Editing an antibody Fv against a 2Fe-2S ferredoxin

Target, a 2Fe-2S ferredoxin from Alphaproteobacteria: MVLVSYVADNGTVHEVAASVGISLMEAAAMNDVPGIEGDCGGFCACGTCHCYVDESDAAILPDMHELERATLDFAYDVTERSRLACQIPITEQMDGIRVRLPARQY

Starting Fv, numbered sequentially along each chain: VH: QVQLQESGPGLVKPSETLSLTCAVSGYSISSFYGLGWIRQPPGKGLEWIGSIYFERVTVYNPSLKSRVTISVDTSKNQFSLKLSSVTAADTAVYYCAGADPRSSMFDNWGQGTLVTVSS VL: QSVLTQPPSVSAAPGQKVTISCSGSSSNSYIGGVSWYQQLPGTAPKKLIYDNSKRPSGIPDRFSGSKSGTSATLGITGLQTGDEADYYCGTVGFYGIMVFGGGTKLEIK

Every structure and binding outcome described here was computed, not measured.

Trial 1. The heavy-chain edits were R to L at position 56 and R to T at position 102. R56 had grazed target E66, A70 and D73, and R102 target D39. The binder ended up with about the same predicted binding as its parent, the starting design. L56 found no lasting contact and T102 still grazed D39, suggesting that neither arginine contributed much. Neither edit was kept.

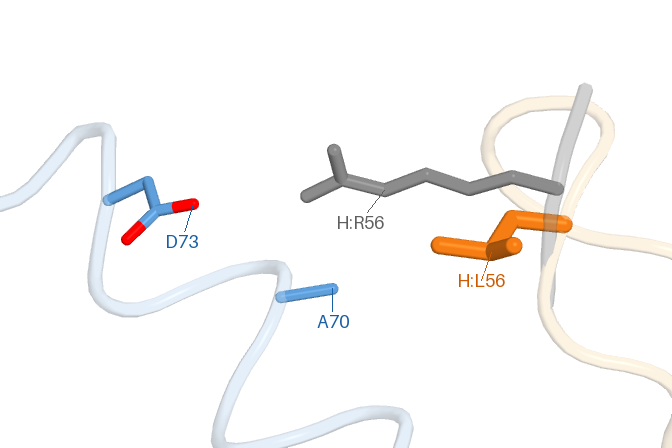
Heavy-chain R to L at position 56 near target A70 and D73, with the old side chain gray, the new one orange and target residues blue. The close-ups each come from a single predicted structure, whose polar contacts are dashed; the text counts only contacts that most of the models share.

Trial 2. The heavy chain took R to S at position 102 and S to A at position 104, which had brushed target D39 and F43, respectively. The modeled interface became neither stronger nor weaker, and the parent stayed. S102 lost touch and A104 only skimmed target C40 and F43, so both seemed peripheral.

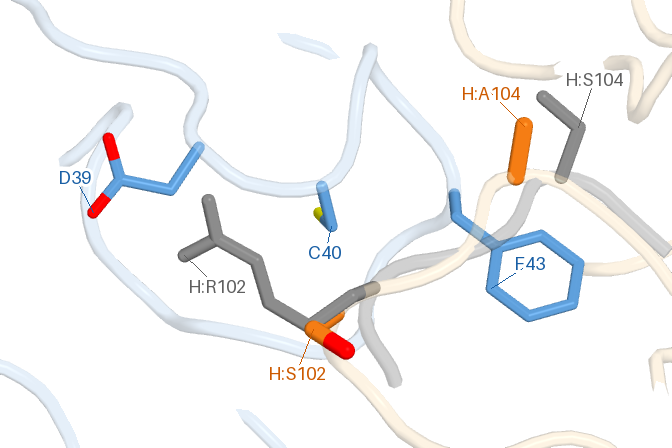
Heavy-chain R to S at position 102 and S to A at position 104, with target D39, C40 and F43.

Trial 3. Heavy-chain D to E at position 100 came with light-chain S to V at position 29 and G to F at position 32. The old residues had lightly touched target F43, G21 and G41, respectively. The variant was predicted to be a poorer binder and was dropped. Of the new residues, only F32 engaged, against target G42 and F43. Light-chain Y30 and I31 gained contacts, but light-chain K67 lost its salt bridge to target E26, perhaps a greater cost.

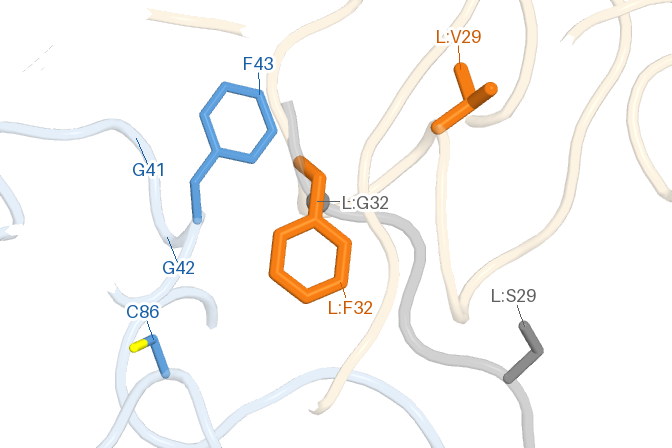
Light-chain G to F at position 32 and S to V at position 29, with target G41, G42, F43 and C86.

Trial 4. The heavy-chain edits were Y to I at position 33 and S to T at position 104. Y33 had lain against target F43 and A45 and hydrogen-bonded to the F43 and C44 backbone; S104 had grazed F43. The computed effect on binding was neutral, and the parent stayed. I33 retained the packing and T104 met target C40, suggesting that the hydrogen bonds were dispensable or compensated.

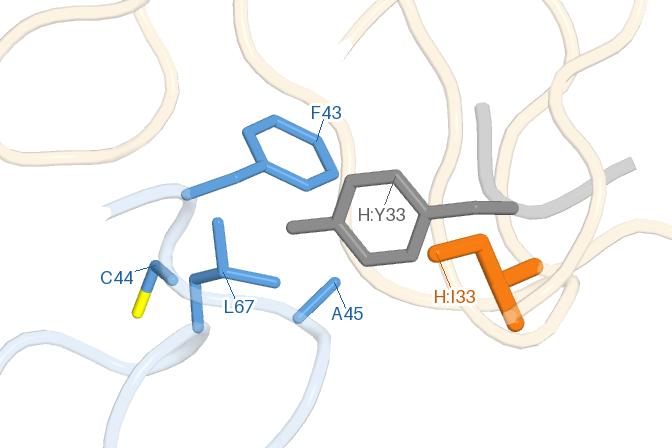
Heavy-chain Y to I at position 33, with target F43, C44, A45 and L67.

Trial 5. Heavy-chain Y to N at position 33 replaced the same tyrosine, alongside S to D at position 103, which had brushed target C40 and F43. As modeled, binding appeared unaffected, and neither edit was kept. N33 only skimmed target A45, and D103 held no contact. The contacts did not explain why losing the ring was tolerated.

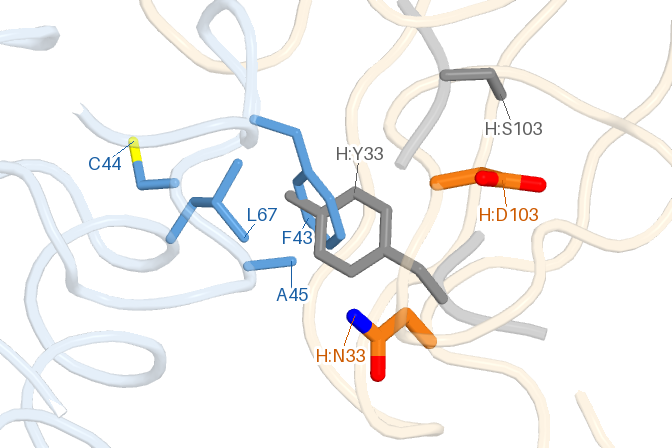
Heavy-chain Y to N at position 33 and S to D at position 103, with target F43, C44 and A45.

Trial 6. Heavy-chain R to Y at position 56 accompanied light-chain G to V at position 32. R56 had grazed target E66, A70 and D73, and G32 target G41. Predicted binding ended up much as before, so the parent stayed. Both replacements made only glancing contacts. A new hydrogen bond from light-chain Y30 to target S23 may have offset one lost between light-chain G33 and target G41.

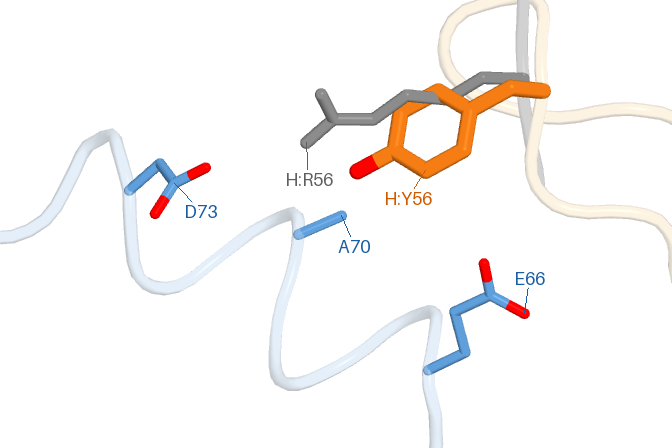
Heavy-chain R to Y at position 56, with target E66, A70 and D73.

Trial 7. The sole edit was heavy-chain S to H at position 103, previously in faint contact with target C40 and F43. The interface's computed strength held level, and the edit was set aside. H103 made no stable contact, probably leaving it little influence.

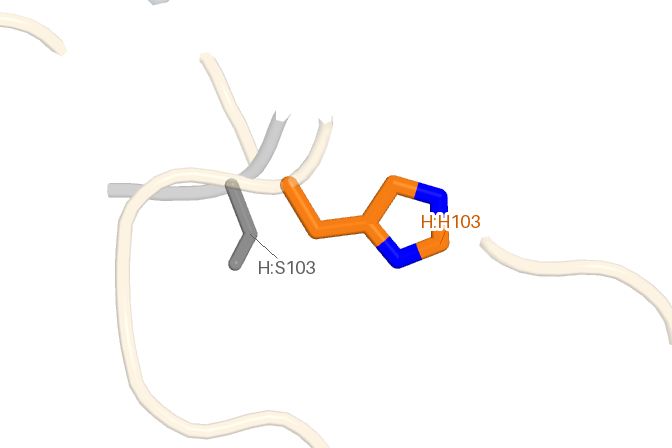
Heavy-chain S to H at position 103, with no target residue near enough to draw.

Trial 8. Light-chain G to F at position 96 replaced a glycine that had just reached target L67. This was predicted to be a better binder and became the parent. F96 nestled against target F43, H65, L67, E68 and Q87, and the light-chain G93 backbone gained a hydrogen bond to Q87. The ring likely filled space that glycine had left empty, outweighing contacts lost elsewhere.

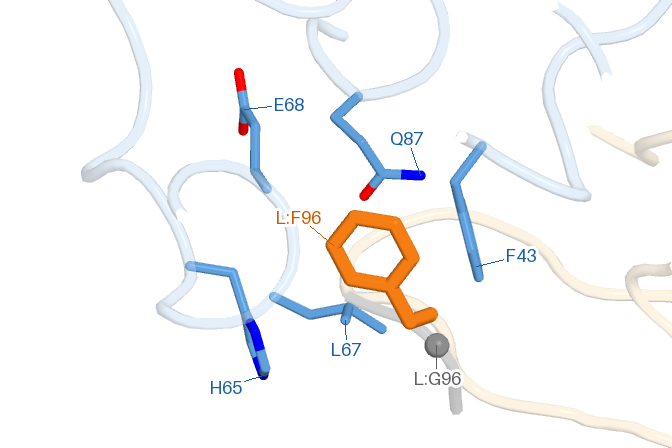
Light-chain G to F at position 96, with target F43, H65, L67, E68 and Q87.

Trial 9. Heavy-chain V to L at position 57 came with light-chain F to T at position 94. V57 had rested on target E66 and L67, and F94 on target S23, Q87, I88 and P89. The predicted effect was strongly detrimental, and both were dropped. L57 preserved its contacts, but T94 retained only P89, making lost aromatic coverage the likelier cause, though it was not tested alone.

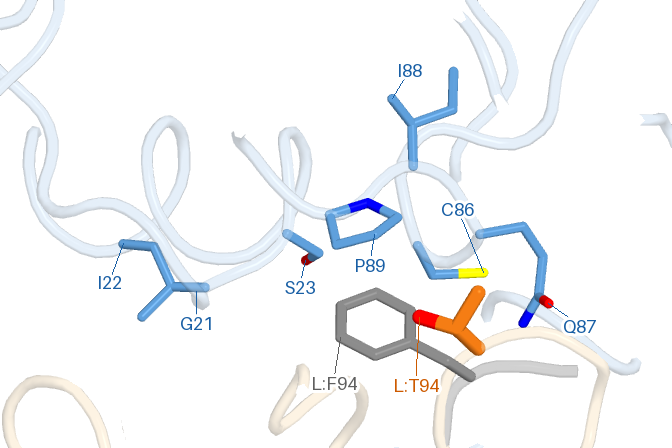
Light-chain F to T at position 94, with target S23, Q87, I88 and P89.

Trial 10. The light-chain edits were Y to E at position 95 and F to L at position 96. Y95 had contacted target H65 and hydrogen-bonded through its backbone to target Q87; F96 had sat among target F43, H65, L67, E68 and Q87. The pair appeared to impair modeled binding severely and was discarded. The binder could not be placed reliably, so no contacts explained this. Added negative charge near an acidic surface, or the missing rings, might have been responsible.

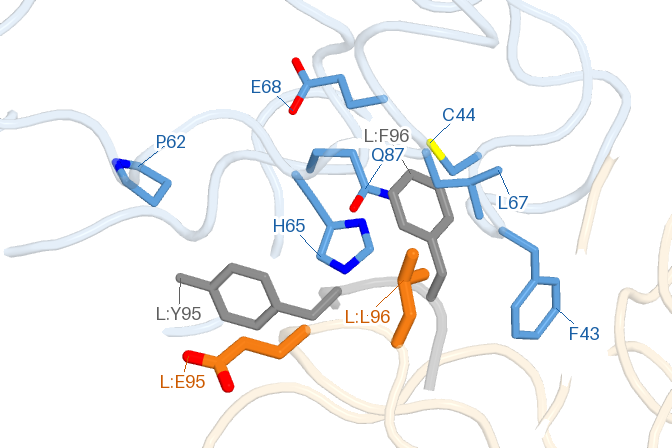
Light-chain Y to E at position 95 and F to L at position 96, with target F43, H65, E68 and Q87.

Trial 11. The heavy chain took Y to W at position 33 and V to I at position 57. In this parent, Y33 had leaned on target F43, and V57 on target E66 and L67. The binder ended up with better predicted binding, and both edits were carried forward. W33 covered target A45 as well as F43, while I57 kept valine's partners. Either larger side chain could have buried more nonpolar surface.

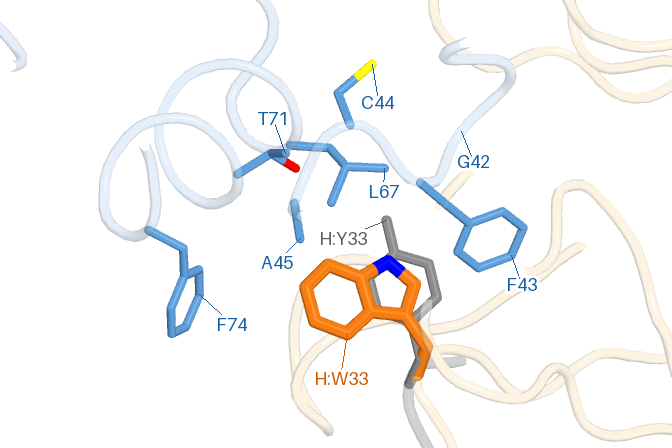
Heavy-chain Y to W at position 33, with target F43, A45, L67 and F74.

Trial 12. Heavy-chain R to I at position 102 and S to K at position 104 joined light-chain F to K at position 96. R102 and S104 had brushed target F43, and S104 also G41; F96 had pressed against target G42, H65, L67, E68 and Q87. The predicted interface became far weaker, and the parent stayed. No dependable binding geometry emerged. Putting a charge in the ring's enclosed site was a plausible but unisolated cause.

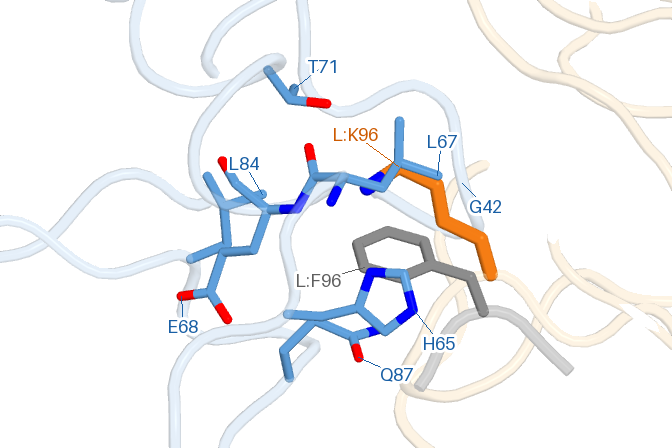
Light-chain F to K at position 96, laid onto the parent's pose, with target H65, L67, E68 and Q87.

Trial 13. Heavy-chain S to H at position 103 came with light-chain G to E at position 32 and Y to R at position 95. S103 had grazed target F43 and G32 target G41, while Y95's backbone had bonded to target Q87. This was predicted to be a better binder and became the parent. R95 kept that bond, lay against target H65 and hydrogen-bonded to the target D63 backbone. H103 remained marginal, and E32 met target E26 despite their like charges. Light-chain Y30 also gained a hydrogen bond to the target C86 backbone. Arginine's reach and charge may have suited this acidic region, but its contribution was not isolated.

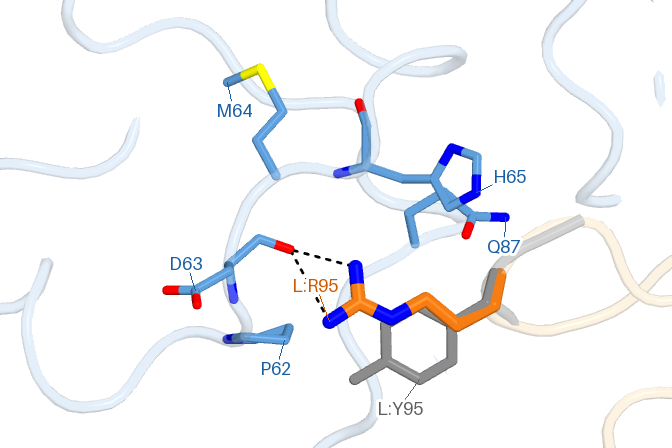
Light-chain Y to R at position 95, with target P62, D63, H65 and Q87.

Trial 14. Heavy-chain Y to L at position 53 replaced a ring resting on target L67. The computed effect was sharply detrimental, and the edit was dropped. L53 touched both target F43 and L67, but light-chain G93 lost its hydrogen bond to target Q87. The tyrosine may have helped hold the neighboring loops in place.

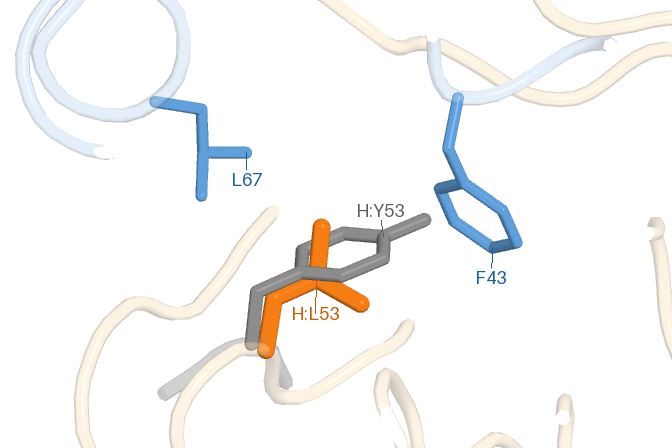
Heavy-chain Y to L at position 53, with target F43 and L67.

Trial 15. Heavy-chain I to W at position 57 accompanied light-chain D to E at position 51. I57 had contacted target E66 and L67, and D51 target C40. Modeled binding appeared greatly impaired, so the parent stayed. Those contacts persisted, and W57 added target A70, leaving the decline unexplained.

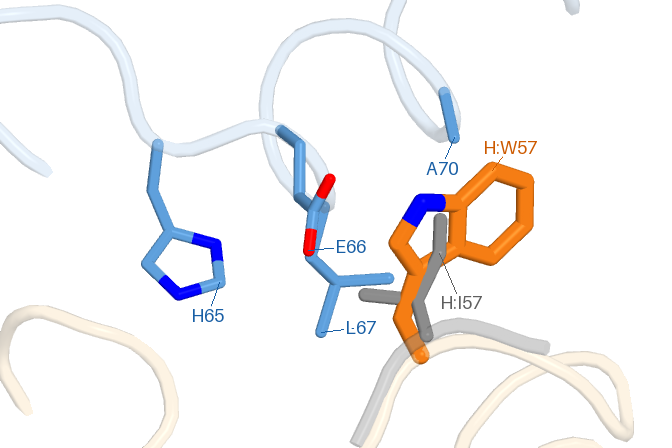
Heavy-chain I to W at position 57, with target E66, L67 and A70.

Trial 16. The heavy-chain edits were I to Y at position 57, V to L at position 59 and S to Y at position 104. I57 had rested on target E66 and L67, V59 had skimmed target H65 and L67, and S104 had lain against target F43. Predicted binding ended up far worse, and none was kept. Y57 traded L67 for target A70, L59 settled against H65, and Y104 disengaged. Reduced packing on L67 or F43 may have been the cost.

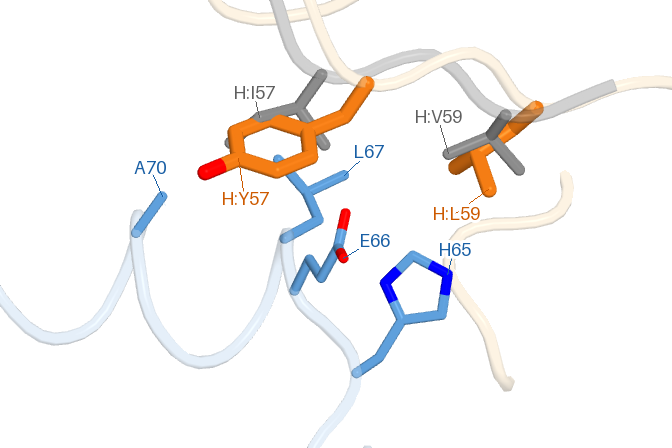
Heavy-chain I to Y at position 57 and V to L at position 59, with target H65, E66, L67 and A70.

The best design came from trial 13 and carried heavy-chain W33, I57 and H103 with light-chain E32, R95 and F96. It was predicted to bind far better than the start, with a confidently modeled interface.

Final sequence: VH: QVQLQESGPGLVKPSETLSLTCAVSGYSISSFWGLGWIRQPPGKGLEWIGSIYFERITVYNPSLKSRVTISVDTSKNQFSLKLSSVTAADTAVYYCAGADPRHSMFDNWGQGTLVTVSS VL: QSVLTQPPSVSAAPGQKVTISCSGSSSNSYIEGVSWYQQLPGTAPKKLIYDNSKRPSGIPDRFSGSKSGTSATLGITGLQTGDEADYYCGTVGFRFIMVFGGGTKLEIK

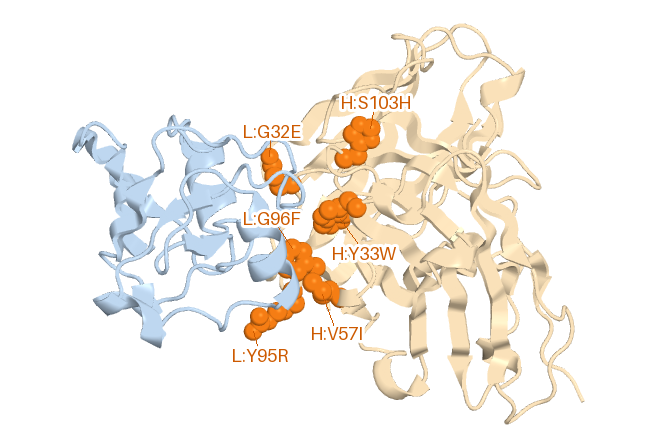
The whole final complex, with the target pale blue, the binder pale orange and side chains differing from the start as orange spheres.

Overall, the predictions favored aromatic packing around target F43, L67 and Q87 to P89. The clearest evidence, from single edits, supported phenylalanine at light-chain position 96 and tyrosine at heavy-chain position 53. Combined edits suggested keeping light-chain F94 over target Q87 and P89, and placing a long, positive hydrogen-bond donor at light-chain position 95, near target D63. They also favored heavy-chain W33 together with a compact, branched I57 against target L67, although position 33 tolerated smaller residues. Heavy-chain F54, light-chain Y30 and the light-chain K67 salt bridge also supported the modeled interface but were never edited.

Changes at heavy-chain positions 56 and 103 seemed to matter little. The predictions argued against variants that removed the rings at heavy-chain position 53 or light-chain positions 94 and 96, made light-chain position 95 acidic, or put a bulky aromatic at heavy-chain position 57, though only the first of these was tested alone.